Scientist: The target is an ATP-dependent nuclease from Pseudomonas, with this sequence: MKIRKLKIKNFRGVRKLEWSLPKARIFCPIGKGDSSKSTILDAIRYAFHPQWNLTLSDSDFYQCKIDDSISIEVTIGDLVDDFCSLNKYGYYLRGWDRDALELTDEPDDHLENVLTIRFTVEKDLEPKWVVVCDRSPEGIPFEQADRNTVSVGLIVA

The starting nanobody, numbered sequentially along its chain, is: EVQLLESGGGLVQPGGSLRLSCAASGRSISDAIMAWFRQAPGKERELVSEILSDGKIFYADSVKGRFTISRDNSKNTLYLQMNSLKPEDTAVYYCNAFLLSRFGFAEYWGQGTLVTVSS

The two are predicted to dock like this:
Amino acid sequence: MKIRKLKIKNFRGVRKLEWSLPKARIFCPIGKGDSSKSTILDAIRYAFHPQWNLTLSDSDFYQCKIDDSISIEVTIGDLVDDFCSLNKYGYYLRGWDRDALELTDEPDDHLENVLTIRFTVEKDLEPKWVVVCDRSPEGIPFEQADRNTVSVGLIVA
Amino acid sequence: EVQLLESGGGLVQPGGSLRLSCAASGRSISDAIMAWFRQAPGKERELVSEILSDGKIFYADSVKGRFTISRDNSKNTLYLQMNSLKPEDTAVYYCNAFLLSRFGFAEYWGQGTLVTVSS
């Protein structure tokens, strides 16, 4: 499975980031220094992390403002068949155009099938993982077993 | 390209200790997420412990208090100190690295090292 799009809000030093990962275009991490790279990596890991020992604190919020909820959305493609099953996440499939770097809320035979995972933390410090789409923005739970099995592959120089 | 090489597995009696090592080559792991996973026979691979890029550490409930993860960036090596070992800890242990490149994200796995805890 591969990351197609990343959206981060109010997580550590990141107020807002939106990053599409195209085959035909190279994107660098925002900002300079290790803290920005670390925040992006940790955001992705939280979106697929087993819930059993996540410890969140006020310092994980942008400027320690706990009233501004943390939101991390990861759109994944190159899906395993199990994730596309109607018994699992099939009703939440979206379309990804690799050439236009565009996400559409409906699957299409000419677009790559993708899913969007949303990780959120509100002021109660309780993490939530859901599979979402614009058709169903409340989503359904992204199960712990599926979070453990997500792998990401990238083009490296 | 990153290569991960695990070592330190073996046979140990219950209550014993082992220290696993994962030597990384090709790239520095100082800004990576490093983790240990394990897979027992007939079971799914599970997260044992990890160090996030900011240094935050997580442990599975089944190993908390017994296992200690650490990283030595000068040796480009990840460690897992395993104390008070139980037969339930018998598994192949895998090193995992997740890191950011100029072209996106990459995940790497070691080949694994076998730990056997026999009564």
């Amino acid at each position: 499975m591969k990351i197609r799009k990343l959206k981060i809000k109010n997580f550590r030093g990141v107020r807002k980031l939106e990053w599409s990962l195209p085959k035909a275009r190279i994107f660098c991490p925002i900002g300079k220094g290790d803290s920005s790279k670390s925040t992006i990596l940790d955001a992705i890991r939280y979106a697929f992390h087993p819930q059993w020992n996540l410890t969140l604190s006020d310092s994980d919020f942008y400027q320690c403002k706990i009233d501004d909820s943390i939101s991390i959305e990861v759109t994944i493609g190159d899906l395993v068949d199990d994730f596309c099953s109607l018994n699992k996440y099939g009703y939440y499939l979206r379309g990804w155009d690799r050439d236009a770097l565009e996400l559409t809320d409906e699957p299409d035979d000419h677009l790559e099938n993708v899913l969007t995972i949303r990780f959120t933390v509100e002021k109660d410090l309780e993490p939530k993982w859901v599979v979402v789409c614009d058709r169903s923005p409340e989503g359904i739970p992204f199960e712990q077993a599926d979070r453990n099995t997500v792998s990401v592959g990238l083009i490296v120089a | 390209e990153v290569q991960l090489l695990e070592s330190g597995g073996g046979l140990v009696q219950p209550g014993g200790s082992l220290r696993l090592s994962c030597a990384a080559s090709g790239r520095s792991i100082s800004d990576a997420i490093m983790a240990w996973f394990r897979q027992a026979p007939g079971k799914e691979r599970e997260l044992v412990s990890e160090i996030l890029s900011d240094g935050k550490i997580f442990y599975a409930d089944s190993v908390k208090g017994r296992f200690t993860i650490s990283r030595d960036n000068s040796k480009n090596t990840l460690y897992l100190q395993m104390n008070s070992l139980k037969p339930e800890d018998t598994a192949v242990y895998y090193c995992n690295a997740f890191l950011l490149s100029r072209f996106g994200f990459a995940e790497y796995w070691g080949q694994g090292t076998l730990v056997t805890v026999s009564s």

Every structure and outcome here is computed, with nothing measured in a lab.

So if I introduce Glu50Asp + Leu100Trp into the binder, does predicted binding go down?

Colleague: No, it goes up sharply, and this variant becomes the incumbent, our best so far. In CDR3, Leu100 touches target Trp19, Lys37 and Leu41. The larger tryptophan also reaches target Phe27, Pro29 and Ile40, and hydrogen-bonds to the Lys37 backbone. In CDR2, Asp50 keeps the salt bridge to target Arg45 and hydrogen bond to His49. Better coverage of a hydrophobic patch probably helps, though neither edit is tested alone.

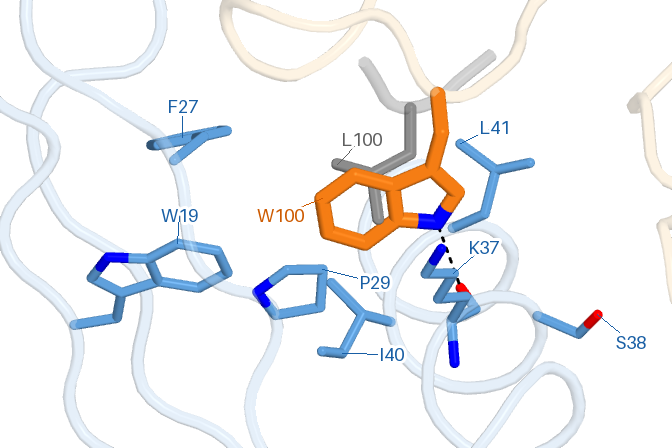
Leu100Trp near target Trp19, Phe27, Lys37 and Leu41, with the old side chain gray, the new one orange and target residues blue. Dashes in these pictures mark polar contacts in a single prediction; the discussion ignores those that don't recur across predictions.

Scientist: Is Asp54Lys + Trp100Ala an upgrade over the incumbent?

Colleague: No, it's a predicted downgrade. Lys54 gives up aspartate's salt bridge to target Arg12, and the tiny Ala100 touches only target Lys37 out of tryptophan's whole patch. Either loss could be responsible.

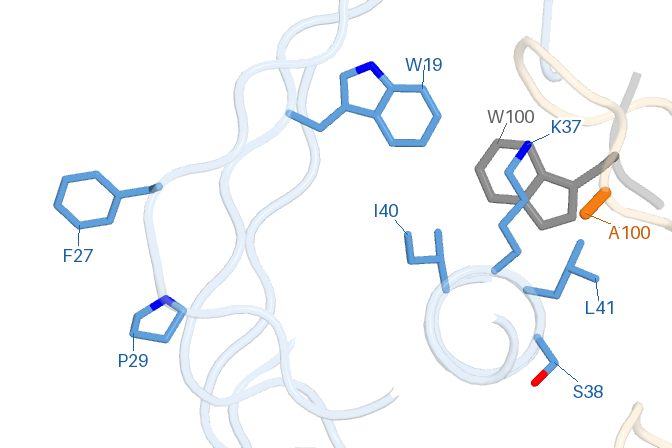
Trp100Ala beside target Trp19, Pro29, Lys37 and Ile40.

Scientist: Where does Gly104Arg + Phe105Leu stand relative to the incumbent?

Colleague: Ahead in predicted binding, so both edits are kept. Gly104 only grazes the target, and arginine finds no lasting partner. Leu105 trades phenylalanine's broad contact, including target Ile40, Leu41 and Ile44, for Trp19. Binder Asp61 gains hydrogen bonds to target Gln51 and Trp52, but the edited residues' own contacts don't explain the gain.

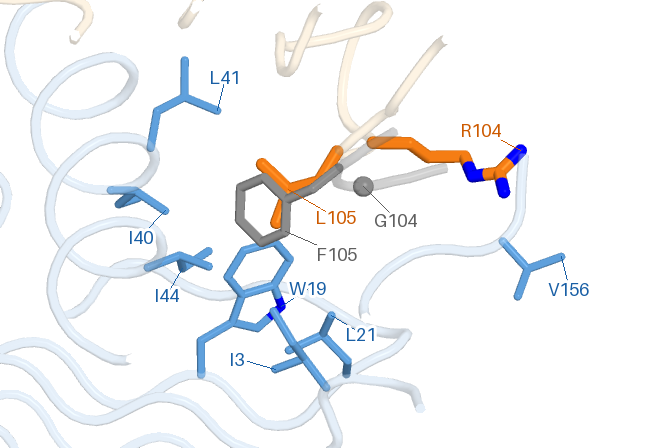
Gly104Arg + Phe105Leu with target Trp19, Ile40, Leu41 and Ile44.

Scientist: Does Phe98Ile + Leu99Val outperform the incumbent?

Colleague: No, it's predicted to underperform badly. Binder Phe98 rests against target Leu41 and Ile44, while isoleucine reaches only Leu41. Position 99 has little contact either way. The ring may be needed to span this helix face, though valine could also disturb the loop.

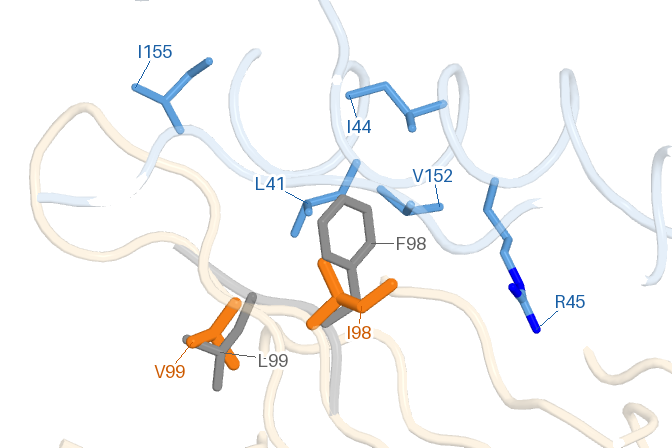
Phe98Ile + Leu99Val near target Leu41, Ile44 and Arg45.

Scientist: How would Ile33Met + Leu99Phe change engagement with the target?

Colleague: It greatly weakens modelled engagement. Ile33 in CDR1 lies against target Leu41 and Arg45, and binder Leu99 just brushes that leucine. The variant can't be placed reliably, so crowding by the longer or bulkier side chains is only a guess.

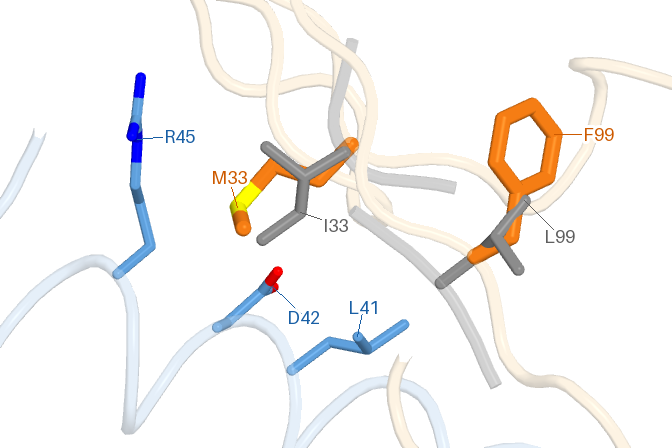
Ile33Met + Leu99Phe with target Leu41, Asp42 and Arg45.

Scientist: If the binder carried Phe98Ile + Arg102Leu, would binding get stronger?

Colleague: No, it's expected to weaken greatly. Ile98 again loses target Ile44 and now scarcely reaches Leu41, while either residue at 102 only skims target Lys37. Two large drops share Phe98Ile, which points to the missing ring without isolating it.

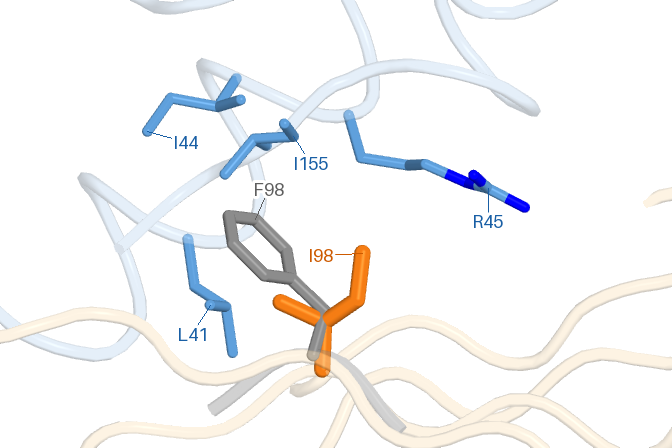
Phe98Ile beside target Leu41, Ile44 and Arg45.

Scientist: If I introduce Asp50Leu + Leu52Phe, does binding go down?

Colleague: Yes, predicted binding drops steeply. Binder Asp50 pairs with target Arg45, and binder Leu52 fits against target Asp42, Arg45 and Tyr46. No dependable arrangement emerges for the variant. Leucine can't form that salt bridge, and phenylalanine may be too bulky against the helix.

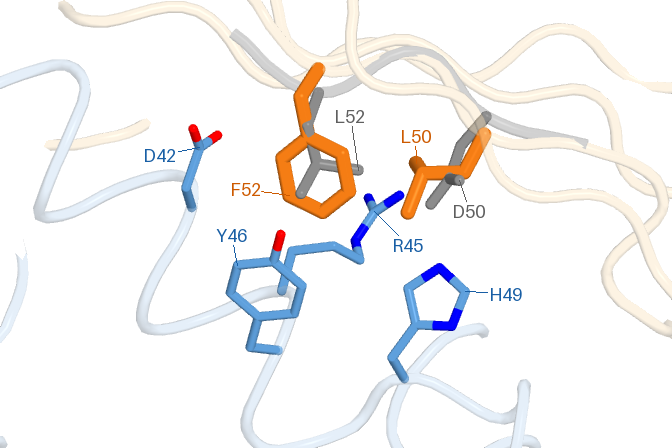
Asp50Leu + Leu52Phe laid onto the earlier design's pose, with target Asp42, Arg45, Tyr46 and His49.

Scientist: Is Leu52Asp + Phe98Asn an upgrade?

Colleague: No, it's a large predicted downgrade, and the binder's placement becomes uncertain. Both edits turn hydrophobic contacts with the target helix polar, and Asp52 would put a negative charge near target Asp42. Lost packing and repulsion are both plausible.

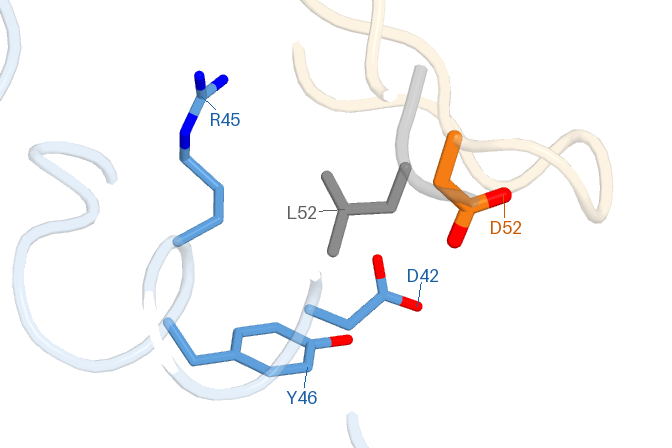
Leu52Asp overlaid on the earlier design's pose, near target Asp42, Arg45 and Tyr46.

Scientist: Where does Phe58Asn + Glu107Met stand against the incumbent?

Colleague: Ahead in predicted binding, and it becomes the incumbent. Binder Phe58 touches target Tyr46, His49 and Leu54, whereas asparagine keeps only His49. Position 107 shifts from grazing target Ser151 to grazing Leu154 and Val156. An uncharged methionine may suit those greasy neighbours, but the contacts give no clear explanation.

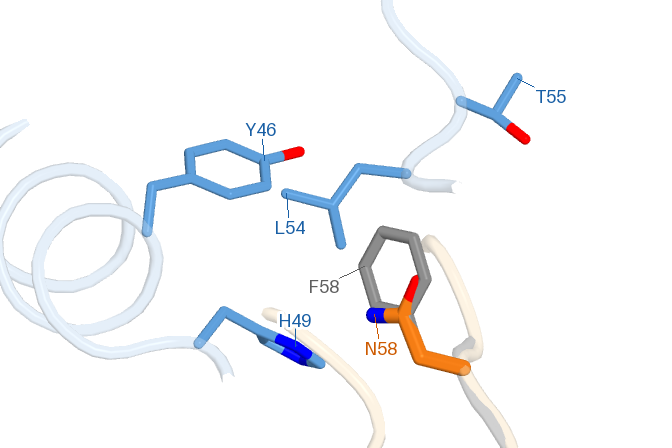
Phe58Asn with target Tyr46, His49 and Leu54.

Scientist: Does Ser53Asp + Leu105Ile outperform that incumbent?

Colleague: No, it underperforms in the prediction. Binder Ser53 hydrogen-bonds to the backbone of target Ser38 and to Asp42. Aspartate still bonds to Ser38, but loses the side-chain bond to Asp42 and probably dislikes that acidic neighbour. Ile105 keeps leucine's current contact, target Val156, and adds Leu41.

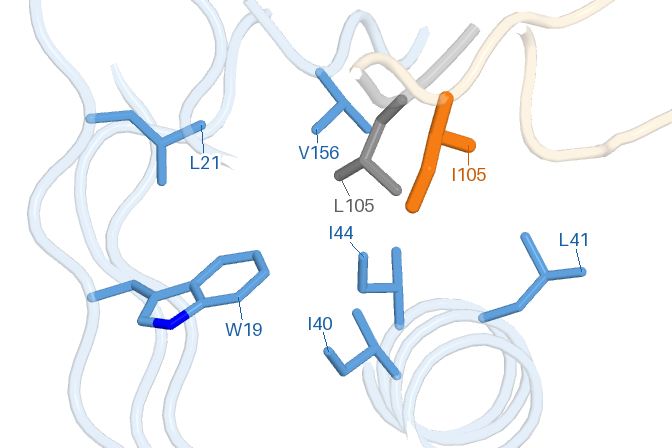
Leu105Ile near target Trp19, Leu41 and Val156.

Scientist: How would Phe98Pro + Leu99Ala change engagement?

Colleague: It weakens predicted engagement severely. Proline gives up the ring's packing against target Leu41, Ile44 and Val156, while position 99 stays marginal. Binder Asp50 also loses its salt bridge and Ser53 its hold on target Ser38, suggesting the disruption spreads to CDR2.

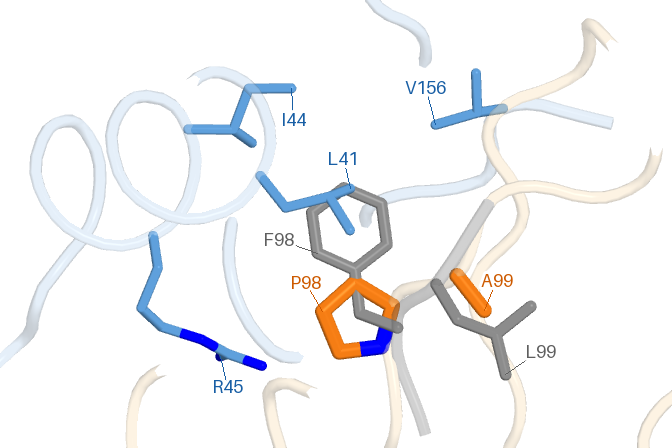
Phe98Pro + Leu99Ala with target Leu41, Ile44, Arg45 and Val156.

Scientist: With Ser53Lys + Arg104Leu, would binding get stronger?

Colleague: No, it's predicted to get much weaker, with no trustworthy bound position. Binder Arg104 only skirts target Ala24, Arg25 and Ile26, so the likelier problem is a long lysine where serine fits closely against target Ser38 and Asp42.

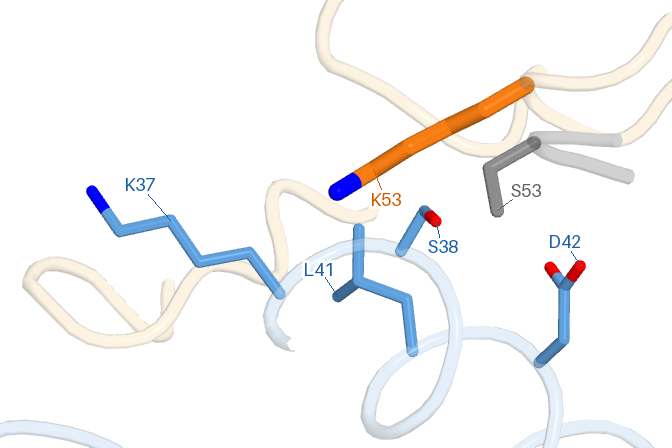
Ser53Lys laid onto the earlier design's pose, beside target Ser38, Leu41 and Asp42.

Scientist: So if I introduce Ser53Asp + Phe103Ser, does binding go down?

Colleague: Yes, computed binding falls a long way, and the new contacts can't be read with confidence. The edits remove serine's hydroxyl near target Asp42 and the ring resting on target Cys28. The drop exceeds that of the earlier Ser53Asp variant, so the accompanying edit seems to matter.

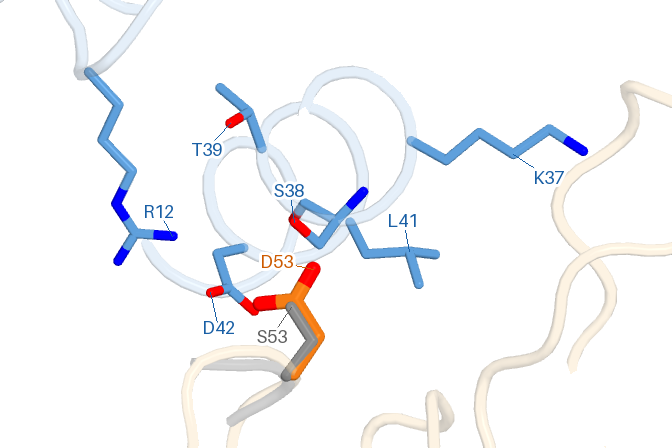
Ser53Asp overlaid on the earlier design's pose, with target Arg12, Ser38 and Asp42.

Scientist: Is Ser53Glu + Asn96Asp an upgrade?

Colleague: No, it's a major predicted downgrade, again without a settled placement. Binder Asn96 has only a glancing contact with target Arg45. Glutamate at 53 would add bulk and negative charge beside target Asp42, fitting the idea that this spot prefers a small hydrogen-bond donor.

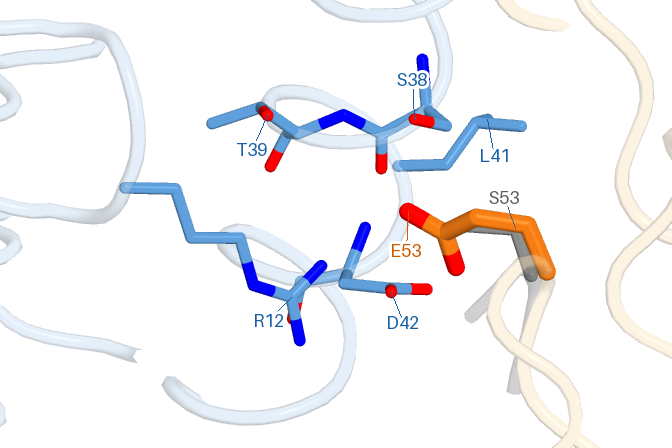
Ser53Glu laid onto the earlier design's pose, near target Arg12, Ser38 and Asp42.

Scientist: Where does Phe103Gly + Ala106Gly stand?

Colleague: About level in predicted binding, so the incumbent stays. Gly103 loses the packing against target Cys28, position 106 still just brushes target Val156, and binder Arg102 loses its backbone hydrogen bond to target Lys37. The lost contacts appear dispensable here.

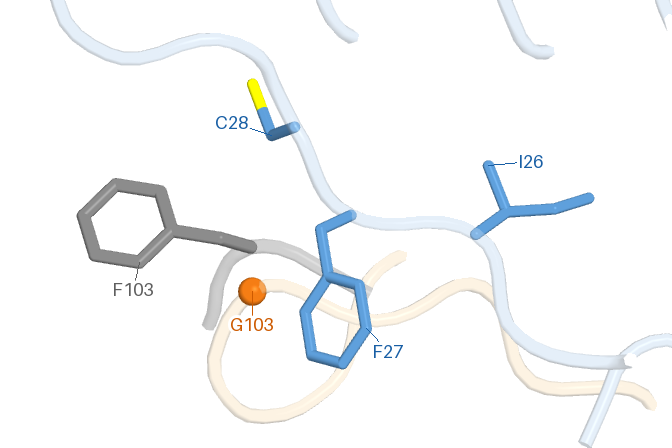
Phe103Gly beside target Ile26, Phe27 and Cys28.

Scientist: Does Ile33Arg + Trp100His outperform the incumbent?

Colleague: No, it's predicted to fall far short, and the binder sits differently. Arg33 meets target Tyr91 instead of Leu41, Asp42 and Arg45, and His100 holds none of tryptophan's contacts. Losing two hydrophobic anchors probably undoes the original fit.

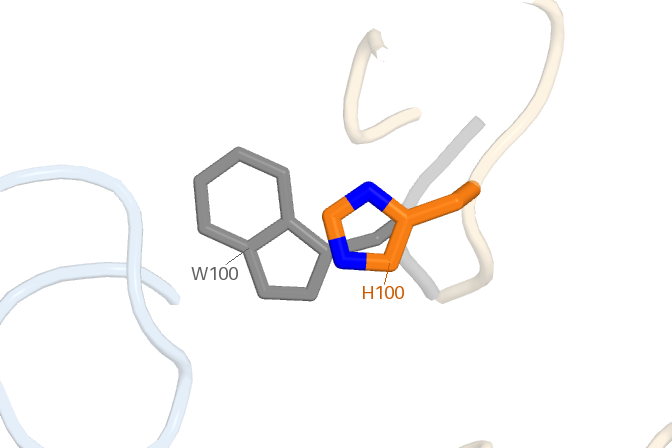
Trp100His with the old binder laid onto the new pose and no target residue close enough to draw.

Scientist: How would Phe103Glu + Arg104Tyr change engagement?

Colleague: It leaves modelled engagement about unchanged, so neither edit is kept. Glu103 replaces packing against target Cys28 with a backbone-to-backbone hydrogen bond. Tyr104 settles against target Arg25 and Phe27, where arginine made little contact. Extra contact along this loop apparently brings no net benefit.

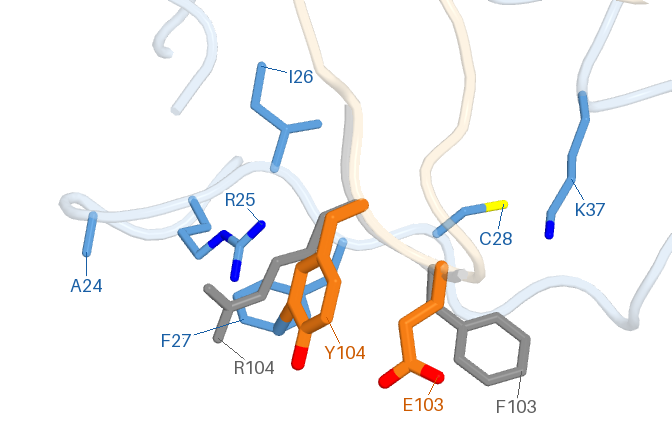
Phe103Glu + Arg104Tyr with target Arg25, Phe27 and Cys28.

Scientist: If the binder carried Asp54Met + Phe103Tyr, would binding get stronger?

Colleague: No, predicted binding stays about the same, and the incumbent remains. Met54 loses the salt bridge but lies against target Arg12 and Ser38, and removes a negative charge near target Asp42 and Asp60. Those effects may cancel. Tyr103 only grazes target Cys28, where phenylalanine packed.

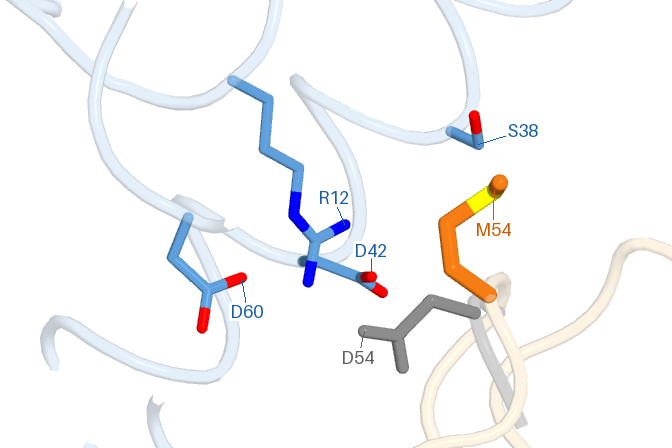
Asp54Met among target Arg12, Ser38, Asp42 and Asp60.

Scientist: Which design is best overall?

Colleague: The one carrying Glu50Asp + Phe58Asn + Leu100Trp + Gly104Arg + Phe105Leu + Glu107Met. It's predicted to bind far better than the start, with a confidently modelled interface. Its sequence is: EVQLLESGGGLVQPGGSLRLSCAASGRSISDAIMAWFRQAPGKERELVSDILSDGKINYADSVKGRFTISRDNSKNTLYLQMNSLKPEDTAVYYCNAFLWSRFRLAMYWGQGTLVTVSS

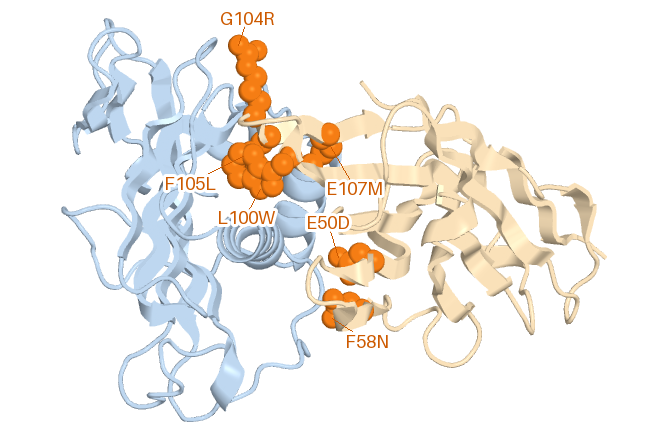
The whole final complex, with the target pale blue, the binder pale orange and side chains that differ from the start as orange spheres.

Scientist: What does this target want from a binder?

Colleague: The predictions favor hydrophobic cover around target Leu41: Ile33, an aromatic ring at binder position 98, and a tryptophan at 100 reaching target Trp19 and the Lys37 backbone. In CDR2, they favor an acid at 50 for target Arg45, a leucine at 52 against the helix, and a small serine at 53 bonding to target Ser38 and Asp42. Since the edits all come in pairs, these assignments are inferences.

They disfavor shrinking the binder's rings at 98 or 100, removing the acid at 50, or putting charge at 33, 52 or 53. Position 54 can take methionine, and 103 and 104 accept quite different side chains in some pairings. Those look like the places to explore, with the hydrophobic anchors and the close polar contacts at 50 and 53 left intact.